Reading an antibody interface on a MerR family regulator

The antibody variable fragment studied here covers a helical surface of a MerR family transcriptional regulator from Helicobacter rodentium, where aromatic and aliphatic side chains lie among charged and polar ones. All structures and binding effects below are computed estimates that only experiments could confirm.

Target sequence: MTYTILEAEHKSGIPSRKIRFWLDKGLFPNIYKDKNGVRLFNQKDIDWLCWINLYRELGMSIKELKYYKDLCEKGDDTLRERLKIIQAQKKKNLAQLAKAQENIAM

Starting antibody: VH: EVQLLESGGGLVQPGGSLRLSCAASGFPFDLYLMNWVRQAPGKGLEWVSSIDVDGSSTYYADSLKGRFTISRDNSKNTLYLQMNSLRAEDTAVYYCARGARFALDIWGQGTLVTVSS VL: QSVLTQPPSASGTPGQRVTISCTGTSSLTSSTSMVSWYQQLPGTAPKLLIYGNFIRPSGVPNRFSGSKSGTSASLAISGLRSEDFADYYCGTSNLLTGRTVFGGGTRLEIK

Predicted starting complex, target first:
């Protein structure tokens, strides 16, 4: 099953302008184009779109997401490094939350 | 063949204690957030607790009121749930579940805890 | 308030499409809220059916689909089969703590 950008927006709830921005930033280097030049997202592309949206909201940079994607392309040998990247981001966000709560309680 | 196998369930009197174990195999256990989820007979799923990959943070459902303690031993690929001051309402099947993909992607078969006089 | 509301039951006949709703308040309105769906066949442990609002794990048939809009999420099952008789739970996990909320479950009956 493949999806156009508009179908990906319908499926994910992510605005198509955001999807286009990430395409332009090179976060989908292997995106398939049909014979008419239309970009088509397969299921793995939709999964990746969801991950980009999530981790951008948590504060990961485009550069960090590109590095993570490069690790994904190398297969299961990079699984441990990829999971450590995600855990490190979670720890940053938990520390920021704790700091914000402390500041509010003052 | 990713597997989670719970053990330690059984019959216990109100006020008693049990320690549940979950043996993990087939994946790098130390890289996954782990969870306990329970299901009372004929009822829905209720999340109980979670623990971060290195054990540094633990979280509990408010209904437990500090009676349960989650822990992990990454050298033994084992998750634990220490349950104290047990009540009849704690009667349930207890599932071990792996946290991945912002969901609970692998579940054990569960172990039954019955709290009854 | 972290409550997910599902209808207690749903039914359909083989070949039909059914939809199971999951309605929340603040837990479903965030762009970082990820809805998951779990299938529990009679007498078995739950199995992950959908994660990330709409993503199917490997091995889940494409007749299962998920969506999320506003305060609501839906599981759709097309081409309904007798083996789809099960309880279905929606869930959300807090991305930072792992705290998870489940819906009350929906018993799907096949007539």
């Amino acid at each position: 099953m493949t999806y156009t950008i508009l179908e990906a927006e319908h499926k994910s709830g992510i605005p198509s302008r955001k999807i286009r921005f990430w395409l332009d930033k090179g976060l989908f280097p292997n995106i398939y184009k049909d014979k008419n030049g239309v970009r088509l997202f397969n299921q793995k592309d939709i999964d990746w779109l969801c991950w980009i949206n999530l981790y951008r909201e948590l504060g990961m940079s485009i550069k960090e997401l590109k590095y993570y994607k490069d690790l994904c392309e190398k297969g299961d040998d990079t699984l441990r490094e990829r999971l450590k990247i995600i855990q490190a981001q979670k720890k940053k966000n938990l520390a920021q939350l704790a700091k914000a709560q402390e500041n509010i309680a003052m | 063949e990713v597997q989670l196998l719970e053990s330690g369930g059984g019959l216990v009197q109100p006020g008693g204690s049990l320690r549940l174990s979950c043996a993990a195999s087939g994946f790098p256990f130390d890289l996954y957030l782990m969870n306990w989820v329970r299901q009372a007979p004929g009822k829905g799923l209720e999340w109980v607790s979670s623990i971060d990959v290195d054990g540094s943070s633990t979280y509990y459902a408010d209904s437990l009121k500090g009676r349960f303690t989650i822990s992990r031993d990454n050298s033994k690929n084992t998750l634990y749930l220490q349950m104290n001051s047990l009540r009849a309402e704690d009667t349930a099947v207890y599932y071990c579940a792996r946290g991945a993909r912002f969901a609970l992607d692998i579940w054990g078969q569960g172990t039954l805890v019955t709290v009854s006089s | 308030q972290s409550v997910l509301t599902q209808p207690p039951s749903a039914s359909g006949t083989p070949g039909q499409r059914v939809t199971i709703s999951c309605t929340g308040t603040s837990s479903l309105t965030s762009s970082t809220s990820m809805v998951s769906w779990y299938q529990q066949l009679p007498g078995t442990a739950p199995k992950l059916l959908i994660y990330g609002n709409f993503i199917r794990p490997s091995g889940v048939p494409n007749r299962f689909s998920g969506s999320k809009s506003g305060t609501s999420a839906s599981l759709a099952i097309s081409g309904l089969r007798s083996e789809d008789f099960a309880d279905y739970y929606c869930g959300t996990s807090n991305l930072l703590t792992g705290r998870t909320v489940f819906g009350g479950g929906t018993r799907l009956e096949i007539k």

Residues are numbered sequentially along each chain. Antibody residues are marked heavy-chain or light-chain, and CDRs are the antibody's binding loops. Each variant is built on the best design so far, called the incumbent, and compared with it.

1. What does light-chain F54->L do in CDR-L2? Predicted binding is about the same, so the starting design remains the incumbent. Phenylalanine lies against target K11, S12 and I46, while leucine keeps K11 and S12 but no longer reaches I46. A smaller hydrophobic side chain apparently covers enough of this patch to substitute for the ring.

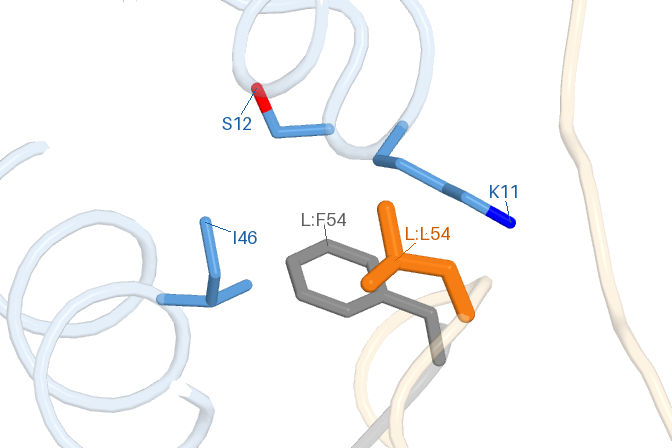
Light-chain F54->L beside target K11, S12 and I46, with the old side chain gray, the new one orange and the target's residues blue. Only one of the repeated predictions is pictured each time, with dashes for its possible hydrogen bonds; the text counts only contacts that most of the models share.

2. How does light-chain G98->D, in CDR-L3, fare? The predicted stability of the complex is essentially unchanged, and the mutation is set aside. Glycine has no lasting contact with the target, whereas aspartate forms a salt bridge with target K90. Elsewhere, heavy-chain D52 and V53 lose target Q87, and light-chain T32 loses target E57. These losses may offset the new charge pair.

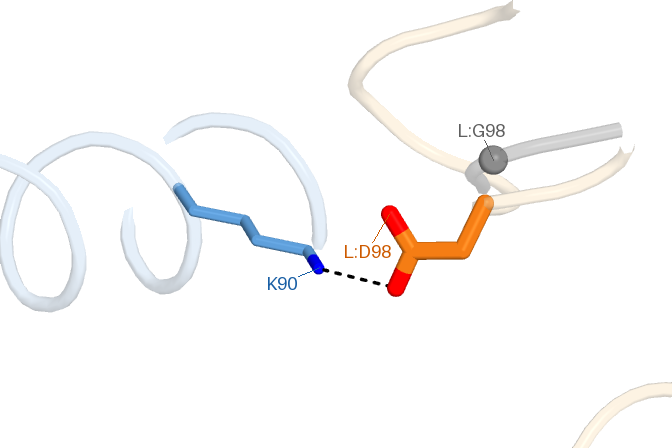
Light-chain G98->D with target K90.

3. Does light-chain L96->I, also in CDR-L3, make a difference? It is predicted to leave binding much as it is, and the incumbent stands. Leucine rests on target N93 and L94. Its isomer instead meets target L58 and K90, with a backbone hydrogen bond to K90. The two sets of contacts seem to be of similar worth.

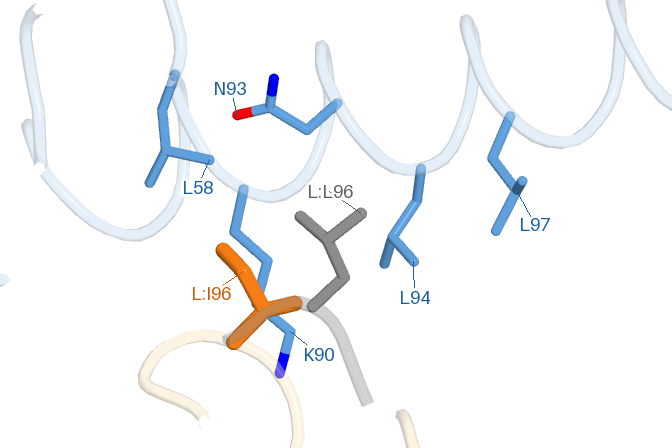
Light-chain L96->I among target L58, K90, N93, L94 and L97.

4. What about the neighboring CDR-L3 mutation, light-chain L95->V? It is predicted to stabilize the complex, and this variant becomes the incumbent. Both leucine and valine sit against target L54, so the contacts do not explain the gain. The shorter, beta-branched side chain may fit this hydrophobic spot more comfortably or restrain the loop.

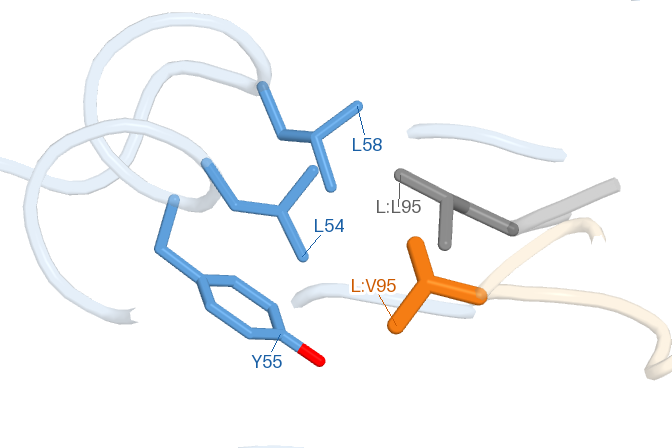
Light-chain L95->V near target L54, Y55 and L58.

5. What follows from light-chain R99->K, further along CDR-L3? Predicted binding hardly moves, and arginine stays. Neither side chain engages the target consistently, and both carry a positive charge. The exchange therefore seems to give the interface little to respond to.

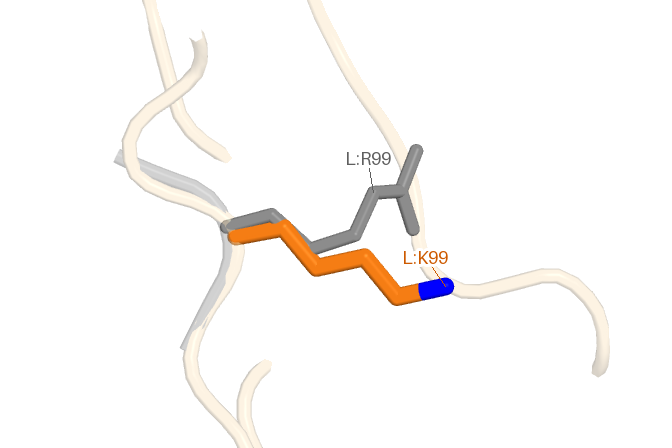
Light-chain R99->K, with no target residue near enough to be drawn.

6. What happens when heavy-chain F102->W in CDR-H3 is paired with light-chain Y51->K in the framework? The pair has no clear predicted effect on binding and is not kept. Phenylalanine touches target C50, W51 and L54, but tryptophan retains only C50. Tyrosine lies against target D47 and hydrogen-bonds to it, whereas lysine, despite its complementary charge, finds no regular partner. Light-chain I55 also loses target I46. In possible compensation, heavy-chain R101 gains contact with target W51, and light-chain S31 hydrogen-bonds to target N53.

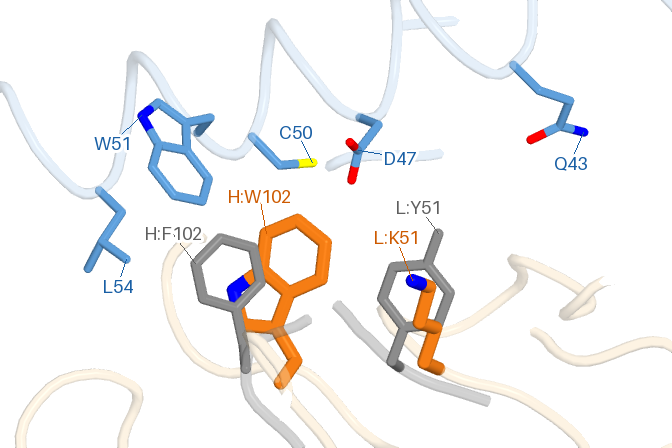
Heavy-chain F102->W and light-chain Y51->K with target Q43, D47, C50, W51 and L54.

7. How does the complex respond to heavy-chain L31->G in CDR-H1? The mutation is predicted to destabilize it, so leucine is retained. Leucine nestles against target L79, R80 and L83, and glycine, having no side chain, gives up this whole patch. Heavy-chain D52 gains contact with target K90, but that apparently cannot replace the lost hydrophobic packing. Glycine may also loosen the loop.

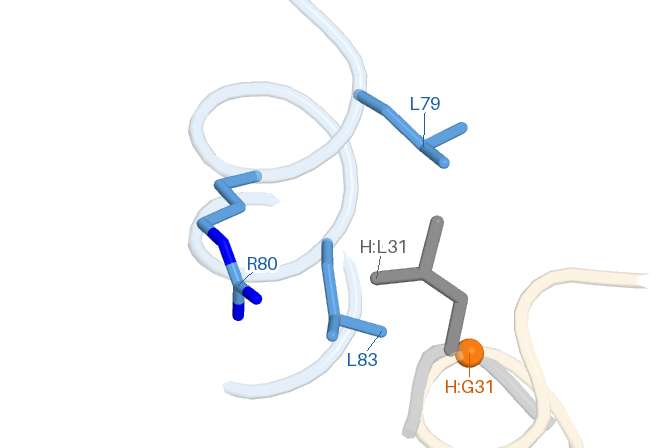
Heavy-chain L31->G beside target L79, R80 and L83.

8. What comes of combining light-chain M34->L in CDR-L1 with light-chain G98->D? Together they are predicted to improve binding, and both enter the incumbent. Methionine lies against target C50, while leucine only grazes target L54. Aspartate again bridges to target K90, where glycine offers nothing. Light-chain T32 gains target L58, although heavy-chain F102 loses target W51, and the hydrogen bonds from light-chain S31 to target N53 and from light-chain Y51 to target D47 disappear. The aspartate alone made no clear difference in variant 2, but on an earlier background, and the leucine is never tested alone, so neither can claim the credit.

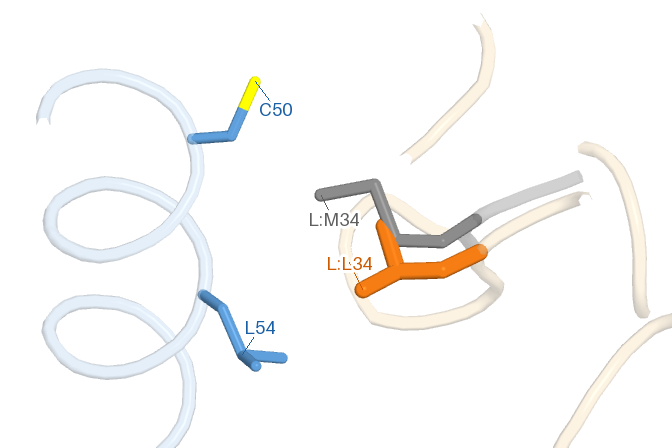
Light-chain M34->L with target C50 and L54.

9. Does heavy-chain L31->I change the picture in CDR-H1? Binding is predicted to stay about level, and the incumbent keeps its leucine. In this background leucine contacts target L79 and R80, and isoleucine contacts these plus L83. Set beside the glycine result, this suggests that the patch rewards a hydrophobic side chain of this size, with little regard for its branching.

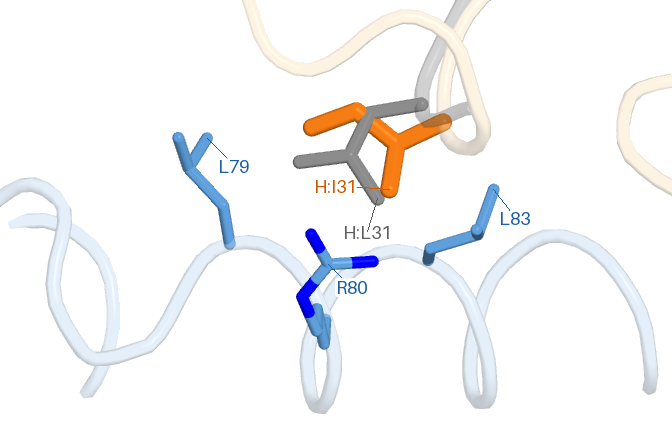
Heavy-chain L31->I against target L79, R80 and L83.

10. What is the effect of heavy-chain R101->N in CDR-H3? It is predicted to improve binding greatly, giving a new incumbent. Arginine forms a salt bridge with target D47, whereas asparagine rests against target W51. Next door, heavy-chain F102 gains target W51 and Y55, and heavy-chain L31 regains target L83. Heavy-chain D52 loses its hydrogen bond to target Q87, and light-chain F54 loses target K11. A plausible reading is that the compact, neutral side chain lets the loop settle onto the target's aromatic residues, which outweighs the salt bridge.

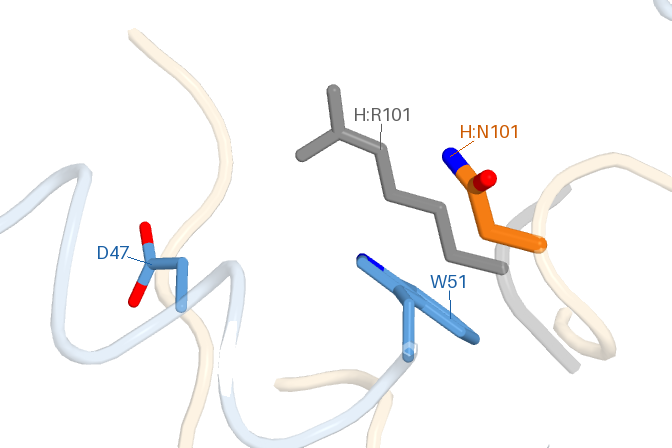
Heavy-chain R101->N with target D47 and W51.

11. Where do heavy-chain D30->Y in CDR-H1 and light-chain R56->K in CDR-L2 lead? The complex is predicted to be about as stable as before, and neither is adopted. Aspartate pairs with target R80, and arginine just brushes target Q43, while neither replacement holds on to the target. The salt bridge may contribute little, perhaps because water competes for its charges, although a double variant cannot separate the two effects.

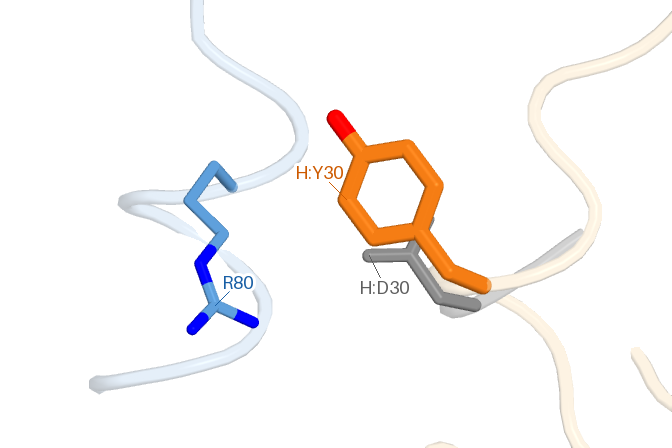
Heavy-chain D30->Y with target R80.

12. And heavy-chain D52->Y, in CDR-H2? Predicted binding shows no real shift, so the incumbent is unchanged. Aspartate makes only glancing contact with target Q87 and K90, while tyrosine settles against Q87. There seems to be room for a ring here, but covering a polar glutamine may offer little hydrophobic reward.

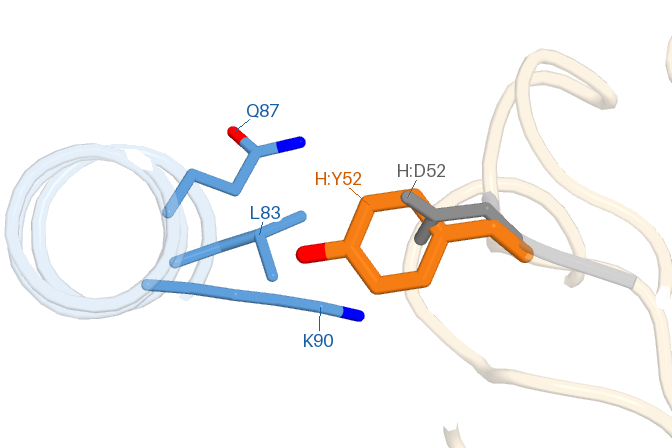
Heavy-chain D52->Y near target L83, Q87 and K90.

13. How do heavy-chain L31->Q in CDR-H1 and light-chain L96->V in CDR-L3 fare together? They are predicted to impair binding, and both are dropped. Glutamine keeps target R80 but lets go of L79 and L83, which the heavy-chain leucine covers. Valine preserves the light-chain leucine's contact with target N93 and adds L94. The polar glutamine is the likelier cause, given what glycine does at that position, though neither mutation is isolated.

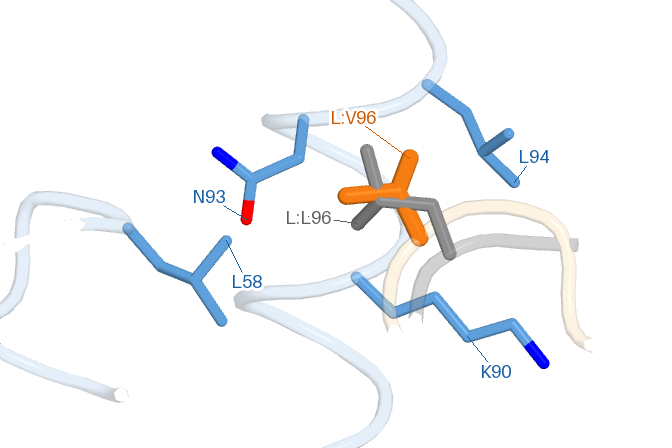
Light-chain L96->V among target L58, K90, N93 and L94.

14. What results from light-chain Y51->F in the framework together with light-chain F54->S in CDR-L2? This variant is predicted to destabilize the complex severely, and the incumbent stays. At light-chain position 51, either ring lies against target W51. At light-chain position 54, phenylalanine covers target S12, I46 and C50, all of which serine abandons. Light-chain L34 gains target L54, evidently too little to compensate. Since leucine is tolerated in variant 1, the lost hydrophobic bulk is the likely explanation, but removal of the tyrosine hydroxyl may contribute.

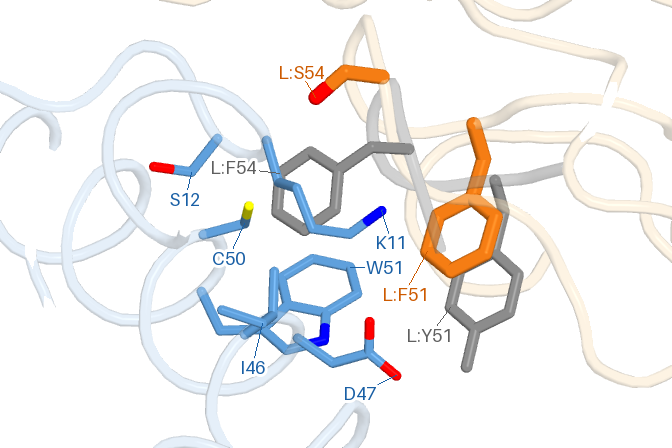
Light-chain F54->S and Y51->F with target K11, S12, I46, D47, C50 and W51.

15. What does heavy-chain L31->R do in CDR-H1? The prediction is that it impairs binding, so leucine remains. Of target L79, R80 and L83, arginine keeps its packing only with L79, and it brings a positive charge close to that of R80. Heavy-chain F102 also loses target Y55. Repulsion and poorer hydrophobic coverage probably act together.

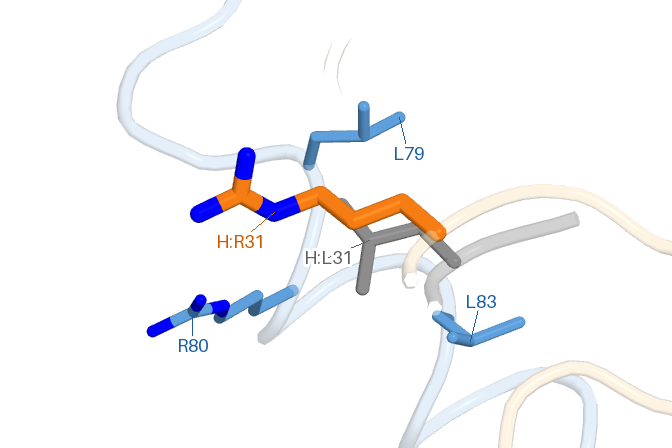
Heavy-chain L31->R beside target L79, R80 and L83.

The best design overall is variant 10, which carries light-chain L95->V, M34->L and G98->D along with heavy-chain R101->N. It is predicted to bind far better than the starting antibody, and its interface is modelled with confidence.

Final antibody: VH: EVQLLESGGGLVQPGGSLRLSCAASGFPFDLYLMNWVRQAPGKGLEWVSSIDVDGSSTYYADSLKGRFTISRDNSKNTLYLQMNSLRAEDTAVYYCARGANFALDIWGQGTLVTVSS VL: QSVLTQPPSASGTPGQRVTISCTGTSSLTSSTSLVSWYQQLPGTAPKLLIYGNFIRPSGVPNRFSGSKSGTSASLAISGLRSEDFADYYCGTSNVLTDRTVFGGGTRLEIK

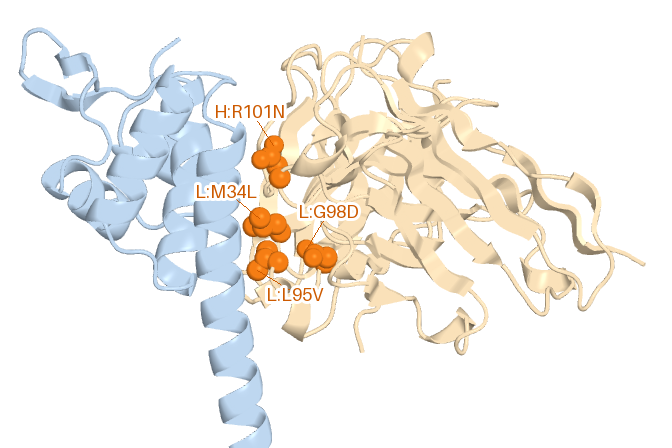
The whole final complex, with the target pale blue, the antibody pale orange and the side chains that differ from the start as orange spheres.

What, then, does this target want? The predictions favor close coverage of target W51, L54 and Y55. Heavy-chain N101 and F102 and light-chain L34, Y51 and I55 gather around the target's tryptophan, while light-chain V95 and T32 meet its L54. A compact, neutral asparagine is preferred to arginine at heavy-chain position 101, and valine to leucine at light-chain position 95.

The flanking patches appear to need hydrophobic side chains: leucine or isoleucine at heavy-chain position 31 for target L79, R80 and L83, and phenylalanine, or perhaps leucine, at light-chain position 54 for the region around target S12 and I46. Light-chain D98 and heavy-chain D30 complement target K90 and R80, although neither salt bridge shows a predicted benefit on its own.

The predictions argue against glycine or arginine at heavy-chain position 31 and, less directly, against glutamine there or serine at light-chain position 54. Overall, they favor preserving hydrophobic and aromatic packing over adding charge pairs.